Researcher: The target is the bacterial xanthine dehydrogenase YagT iron-sulfur-binding subunit.

Target sequence: MTIGSQIAVACTVNDGDVRLVLDPRESLLEVLRDRLGLTGAKRGCDHGQCGACTVHLDGRRVLACLTPAVQADDRAVRTIEGVAGPDGALHPMQQAFIEHDALQCGYCTPGQIMSALACVAEGNAHDEATVREYMSGNLCRCGAYPGIVAAVRACAAG

Starting minibinder: SSAERIYRAYDKLIEKEMGSDKKFAKEVKLRLNSYGDPEEMPELFEEAKKEYEEYKRERRRRQ

In silico complex, binder last:
Amino acid sequence: MTIGSQIAVACTVNDGDVRLVLDPRESLLEVLRDRLGLTGAKRGCDHGQCGACTVHLDGRRVLACLTPAVQADDRAVRTIEGVAGPDGALHPMQQAFIEHDALQCGYCTPGQIMSALACVAEGNAHDEATVREYMSGNLCRCGAYPGIVAAVRACAAG
Amino acid sequence: SSAERIYRAYDKLIEKEMGSDKKFAKEVKLRLNSYGDPEEMPELFEEAKKEYEEYKRERRRRQ
């Protein structure tokens, strides 16, 4: 039920139930960071060019800065905070990023990991060219890109 | 941006303080660069330094 300009939303975030009353103009990024305290998704360009805000919605990567938060209603959101196991055990992709020198500054790394996970889940990790094309939506400025590609391929092979 | 400079500065500090233990330093970099905003970096780094001292003590006991 909508009262005035606000909309009730019920979703899961990292497997936890969340209920919010939202202005329709609020982005998913604003909700995650400012209302829920989940600051792993970073504010980048805010117009979809950098990928720093990449999260998963119903298992698919989205740019949280371009996603109205009301679109999460009755859906599942996963952020970088929800990638490691409940006891803090690193996901194989996180381990692969460590092993292959794929880490960058904190601005880009959360979005890169989220896109890498989606790359594998969508079956786009079987050859280097396909991985490079899939990951091209997440900018890399520090020279870690070969390590990122290697990490994605290693995780997919295991 | 000013946020990028802060993250890079702490990457250099992690390398300076714990870079001789490459795996440990990379795990600290992963954590700080995954979960921390720039204003949280001083506190997260101090916590990591305390963890590193305990790690070194535990490693010495096992030798």

Modeller: All structures and outcomes here are model predictions, untested by experiment.

Researcher: On binder helix 2, Leu30 rests against target Leu90, Gln94, Ile98 and Leu103, while Ser34 grazes the target around Ile80 and Pro110. Would Leu30→Trp + Ser34→Met outcompete the starting template?

Modeller: No, it is predicted to lose, with no reliable bound position. Both side chains grow, so crowding is plausible.

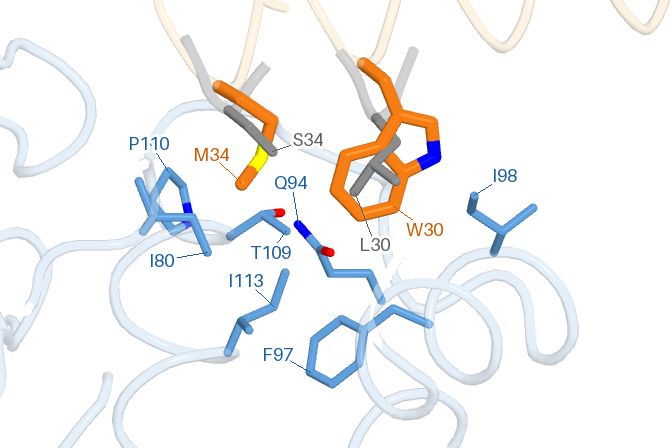
Leu30→Trp + Ser34→Met near target Ile80, Gln94 and Ile98, with old side chains gray, new ones orange and target residues blue. The close-ups each come from a single predicted structure, whose polar contacts are dashed; a bond that most other predictions lack is treated as absent in the text.

Researcher: In that helix, Lys26 touches target Ile98 and pairs with target Asp101, while Glu27 brushes Ile98. True or false: Lys26→Phe + Glu27→Asp would favor binding.

Modeller: False; it is predicted to disfavor binding, and no clear pose emerges. Losing the lysine's salt bridge may contribute.

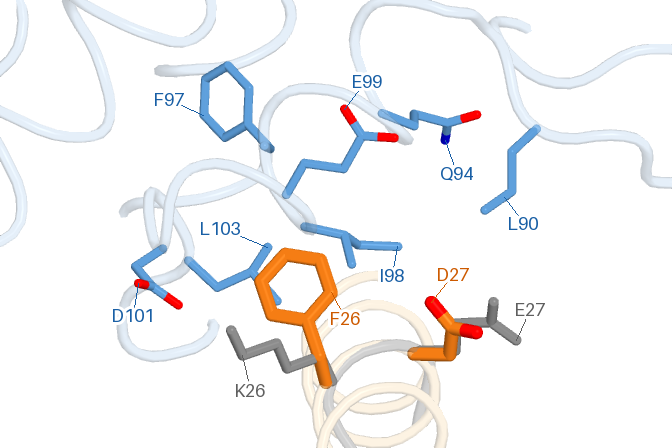
Lys26→Phe + Glu27→Asp overlaid on the template's pose, near target Ile98 and Asp101.

Researcher: Binder Leu30 meets the target's Leu90 and Ile98 patch, and loop residue Glu40 skims target Thr39. Which way, if any, would Leu30→Ile + Glu40→Met move binding?

Modeller: Predicted binding stays put. In a shifted pose, Ile30 keeps target Gln94, Ile98 and Leu103, while Met40 makes no lasting contact. A similarly sized hydrophobic residue seems acceptable at 30.

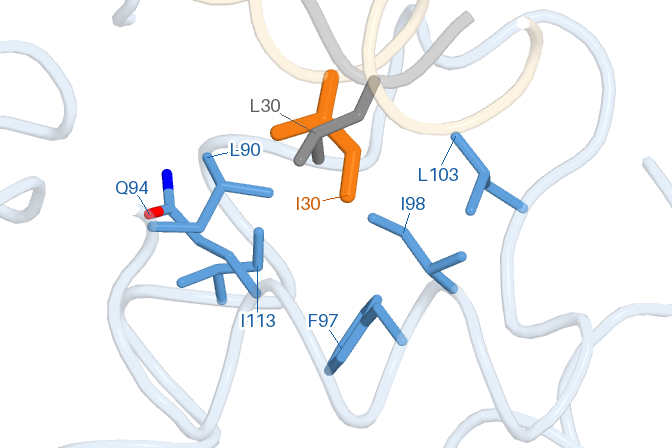
Leu30→Ile near target Gln94, Ile98 and Leu103.

Researcher: Glu4, on binder helix 1, grazes target Cys105 and Arg141, and Ser34 lies by target Ile80. Might Glu4→Tyr + Ser34→Tyr bind more poorly?

Modeller: Yes, poorer binding is expected, without a dependable pose. Both candidates enlarging position 34 have lost, suggesting limited room, though neither isolates it.

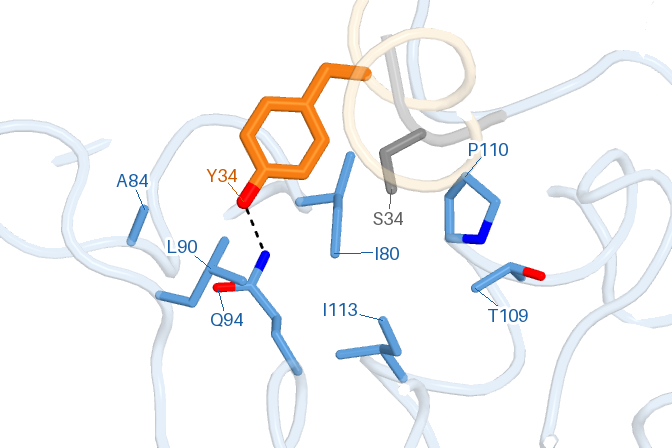
Ser34→Tyr near target Ile80, Pro110 and Ile113.

Researcher: Binder Tyr7, in helix 1, lies against target loop residues Cys105 and Gly106. Would Tyr7→Phe outcompete the template?

Modeller: Plausibly not; they look evenly matched in the predictions, so the template stays. Phe7 meets target Lys42 and Tyr107 instead, and the hydroxyl appears dispensable.

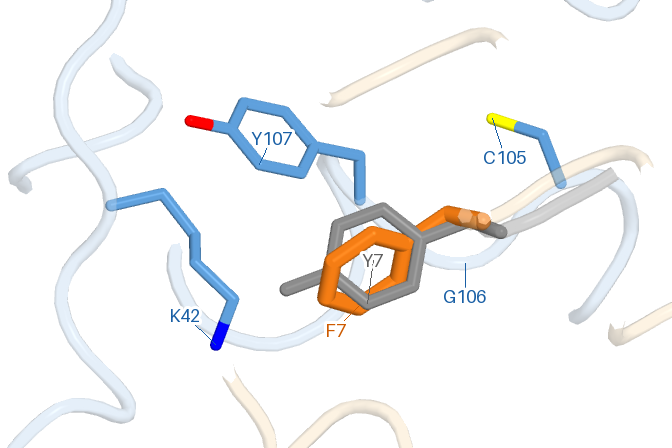
Tyr7→Phe near target Lys42, Cys105, Gly106 and Tyr107.

Researcher: Asp37, in a binder loop, forms a salt bridge with target Arg33. True or false: Asp37→Trp would favor binding.

Modeller: False; predicted binding is unaffected. Trp37 only brushes target Thr39, but the pose shifts and binder Lys23 pairs with target Glu99, perhaps offsetting the lost bridge.

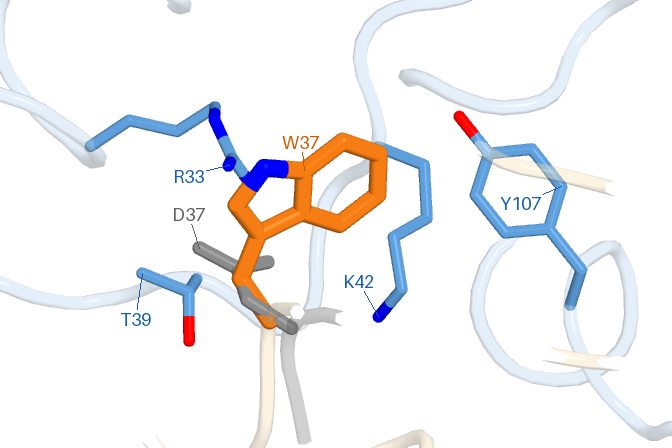
Asp37→Trp near target Arg33 and Thr39.

Researcher: Lys29, on binder helix 2, skims target Leu103, and Asp37 still pairs with target Arg33. In what direction would Lys29→Phe + Asp37→Leu move binding, if any?

Modeller: Downward, by prediction, with the placement uncertain. Since Asp37 was replaceable before, Phe29 is suspect, though leucine at 37 could also matter.

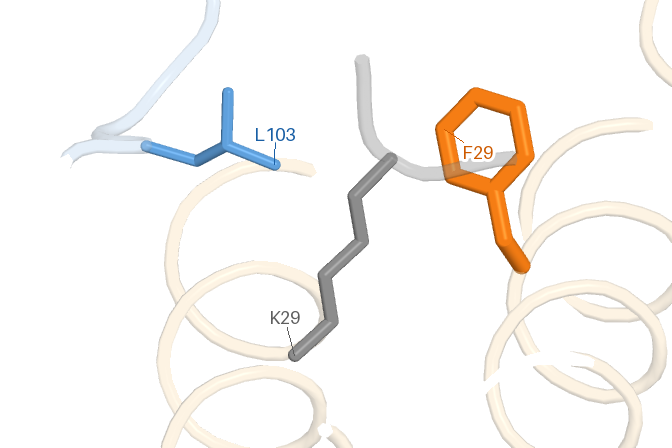
Lys29→Phe overlaid on the template's pose, beside target Leu103.

Researcher: Binder Tyr7 and helix 2's Asn33 both touch target Cys105 and Gly106, with Asn33 hydrogen-bonding to the Gly106 backbone. Might Tyr7→Asp + Asn33→Leu bind more poorly?

Modeller: Yes, that is the prediction, and no convincing complex forms. Aspartate lacks the ring and leucine's side chain cannot hydrogen-bond; either could hurt.

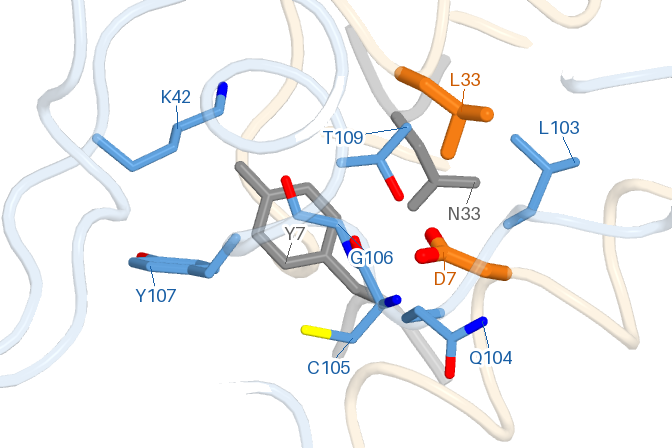
Tyr7→Asp + Asn33→Leu near target Cys105, Gly106 and Tyr107.

Researcher: With binder Tyr7 on that same target loop and Lys29 just reaching target Leu103, would Tyr7→Ser + Lys29→Phe outcompete the template?

Modeller: No, it is expected to lose, and its pose is unresolved. Ring loss at 7 and Phe29 both recur from losing candidates, so the blame cannot be divided.

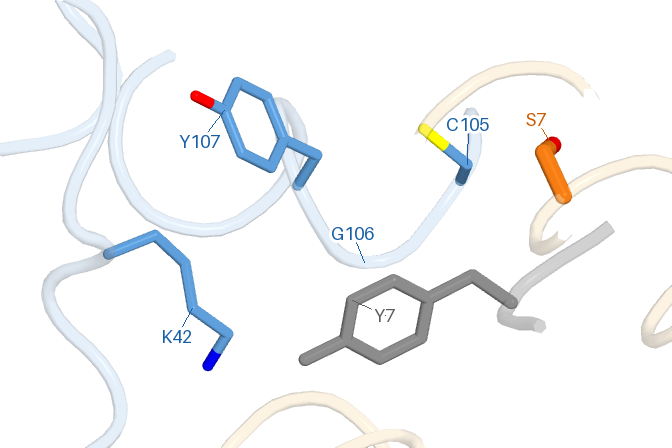
Tyr7→Ser overlaid on the template's pose, near target Cys105 and Gly106.

Researcher: Binder Leu30 occupies a largely hydrophobic patch, and Asp37 bridges to target Arg33. True or false: Leu30→Lys + Asp37→Asn would favor binding.

Modeller: False; modelled binding suffers, with no trustworthy pose. Placing a charge among the target's nonpolar side chains is probably costly, and the bridge goes too.

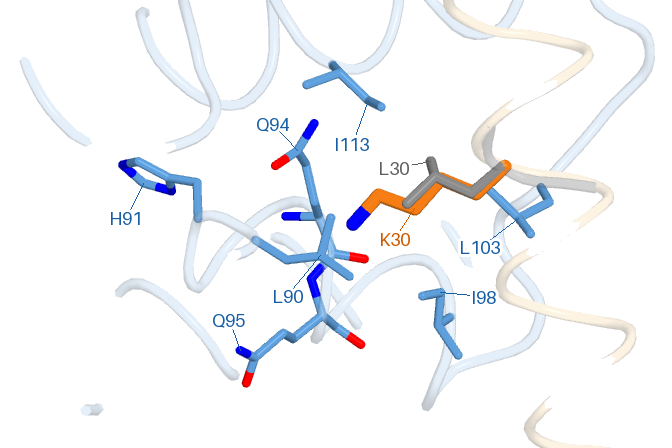
Leu30→Lys overlaid on the template's pose, near target Leu90, Ile98 and Leu103.

Researcher: On binder helix 2, Lys22 has no stable partner, while Asn33 touches target Cys105 and bonds to Gly106. Which way, if any, would Lys22→Arg + Asn33→Thr move binding?

Modeller: Upward, by prediction, making this the template. Thr33 keeps the Gly106 bond, and its backbone hydrogen-bonds to target Lys42, which also gains a bond from binder Tyr7. Arg22 has no steady contact, so the compact, polar threonine is the likelier contributor, though it is not isolated.

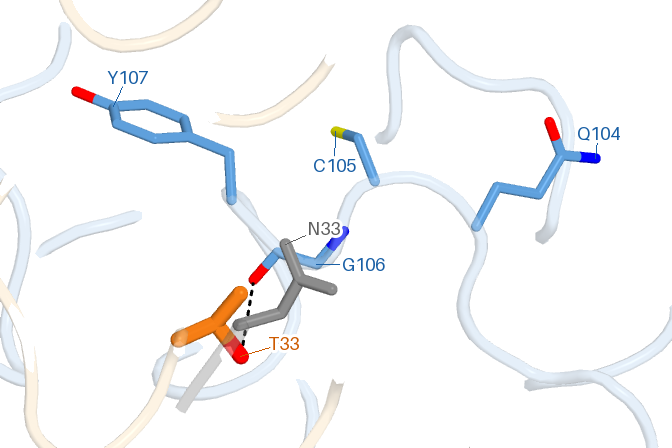
Asn33→Thr near target Cys105 and Gly106.

Researcher: Binder Glu27 now leans on target Leu90 and Ile98, and Thr33 holds target Lys42 and Gly106. Might Glu27→Leu + Thr33→Leu bind more poorly?

Modeller: Yes, weaker binding is expected, with no reliable placement. Leucine at 33 again accompanies a loss, perhaps being too bulky and nonpolar for this stretch of target backbone.

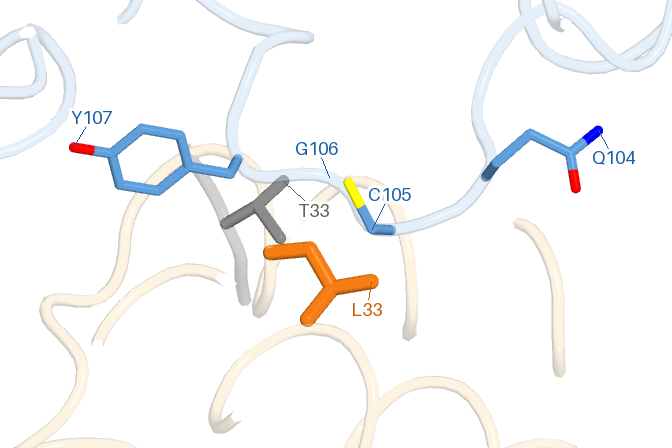
Thr33→Leu near target Gly106 and Tyr107.

Researcher: Binder Glu4 now touches target Tyr107 and forms a salt bridge with target Arg141. Would Glu4→Arg outcompete the template?

Modeller: Plausibly not; they are predicted to be level. Arg4 retains Tyr107 but sits near Arg141's like charge, so the bridge seems to contribute little.

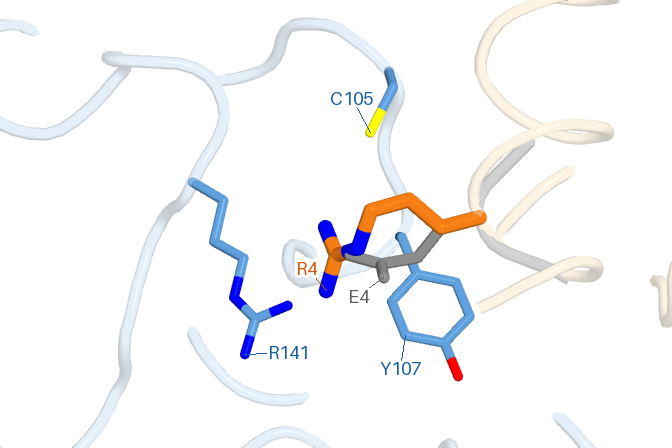
Glu4→Arg near target Tyr107 and Arg141.

Researcher: The binder's terminal Ser1 has no lasting contact, while Lys29 touches target Leu103 and Gln104, bonding to the latter's backbone. True or false: Ser1→Thr + Lys29→Thr would favor binding.

Modeller: False; modelled binding is about the same. Thr1 grazes target Tyr107, and Thr29 meets target Leu103 and Cys105. Binder Lys26 takes over the Gln104 bond, possibly compensating.

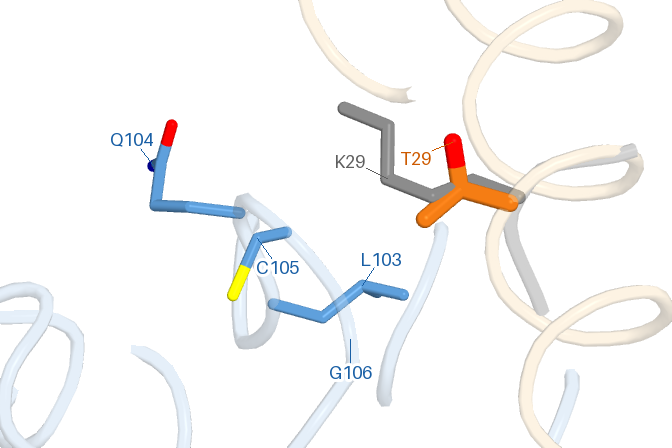
Lys29→Thr near target Leu103, Gln104 and Cys105.

Researcher: Binder Glu4 pairs with target Arg141, Tyr7 bonds to target Lys42, and both touch target Tyr107. Where, if anywhere, would Glu4→Ser + Tyr7→His move binding?

Modeller: Downward, in the predictions. Ser4 merely brushes target Cys105, while His7 touches Cys105 and Tyr107 but loses Lys42. The smaller side chains probably cover this surface less well.

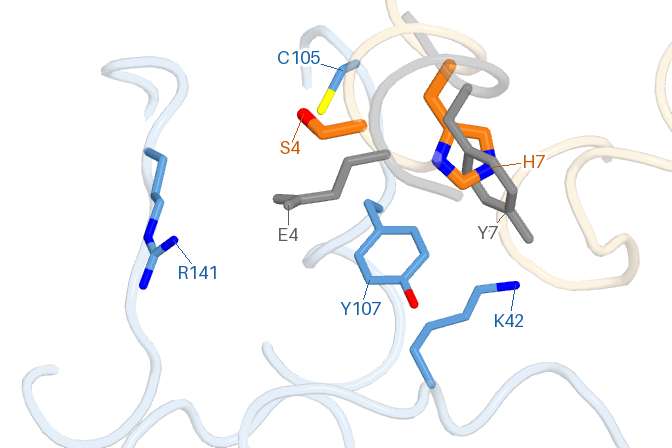
Glu4→Ser + Tyr7→His near target Lys42, Cys105, Tyr107 and Arg141.

Researcher: Binder Ser1 remains unengaged, and helix 1's Asp11 rests on target Cys105. Might Ser1→Phe + Asp11→Ile bind more poorly?

Modeller: Yes, poorer binding is expected. Phe1 skims target Arg141 and Ile11 keeps Cys105, so the contacts leave the loss unexplained.

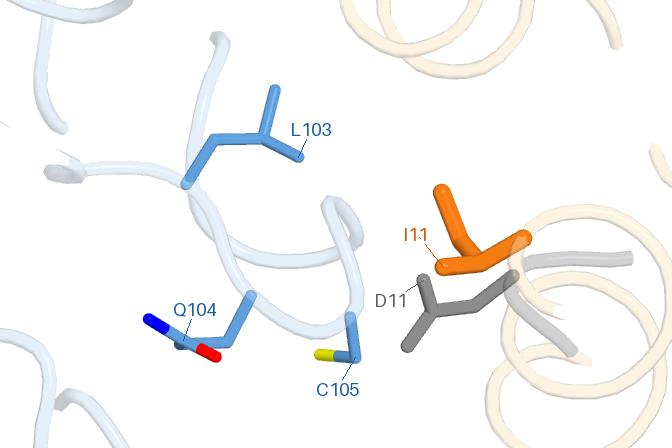
Asp11→Ile near target Gln104 and Cys105.

Researcher: Binder Glu4 and Tyr7 still engage target Arg141 and Lys42 respectively, sharing Tyr107. Would Glu4→Arg + Tyr7→Phe outcompete the template?

Modeller: Yes, it is predicted to, and it becomes the template. Arg4 lies against target Tyr107 and Arg141, and Phe7 against target Lys42, Gly106 and Tyr107. Each mutation was neutral alone, Phe7 on an earlier template, so the gain may depend on their pairing or on that changed background.

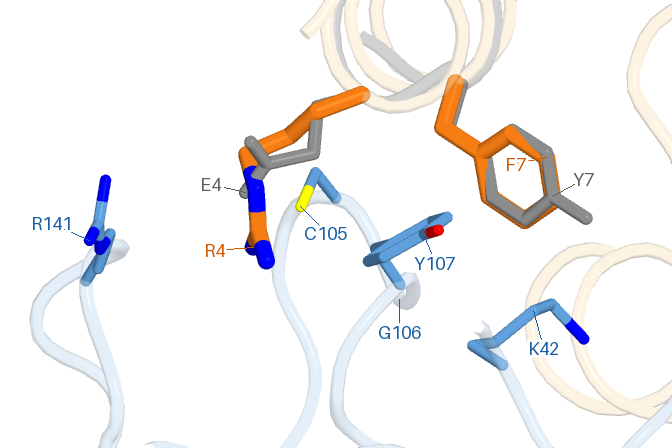
Glu4→Arg + Tyr7→Phe near target Lys42, Gly106, Tyr107 and Arg141.

Researcher: Ala3, on binder helix 1, touches target Tyr107. True or false: Ala3→Glu would favor binding.

Modeller: True, and the predicted gain is large, so it is kept. Glu3 retains Tyr107 and forms a salt bridge with target Arg33, which binder Asp37 gives up. Binder Lys23 also pairs with target Glu99, while Lys26 loses its bridge to target Asp101. Glutamate's reach and charge plausibly anchor helix 1.

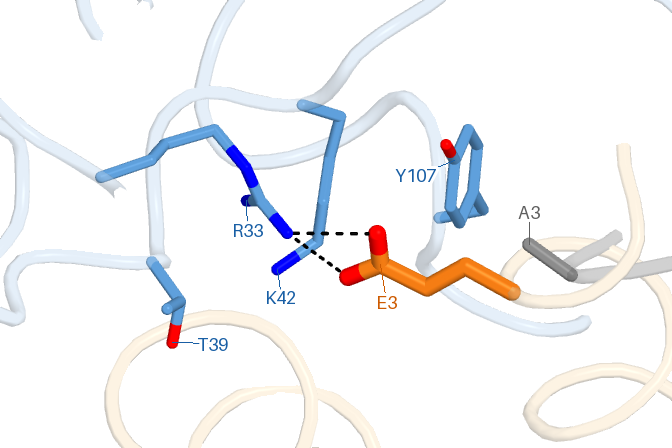
Ala3→Glu near target Arg33 and Tyr107.

Researcher: Which design comes out best overall?

Modeller: The one carrying Ala3→Glu + Glu4→Arg + Tyr7→Phe + Lys22→Arg + Asn33→Thr, predicted to bind far better than the start.

Its sequence: SSERRIFRAYDKLIEKEMGSDRKFAKEVKLRLTSYGDPEEMPELFEEAKKEYEEYKRERRRRQ

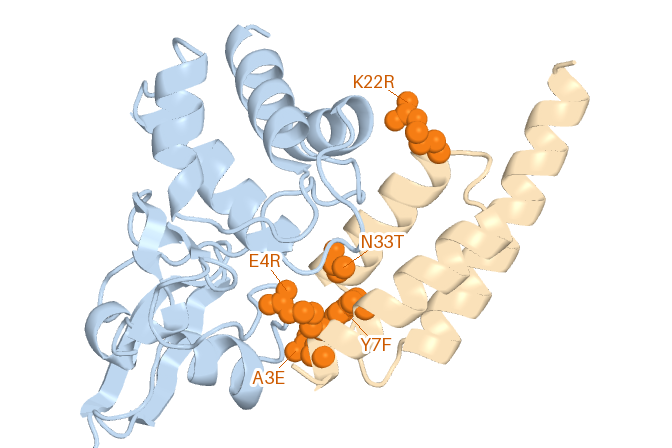
The whole final complex, with the target pale blue, the binder pale orange and side chains differing from the start as orange spheres.

Researcher: What does this target want from a binder?

Modeller: On helix 1, the predictions favor glutamate at 3 for target Arg33, and arginine at 4 together with phenylalanine at 7 around target Tyr107. On helix 2, they favor leucine or isoleucine at 30 against target Gln94 and Ile98, a compact polar residue such as threonine at 33 for target Gly106 and Lys42, and a small one at 34 beside target Ile80. Basic residues at 22 and 23 complement target Asp101 and Glu99, while lysines at 26 and 29 bond to the target backbone at Leu103 and Gln104.

They discourage smaller polar residues at 7, phenylalanine at 26 or 29, tryptophan or lysine at 30, leucine at 33 and bulk at 34. Those cautions all come from paired mutations, so each remains an inference.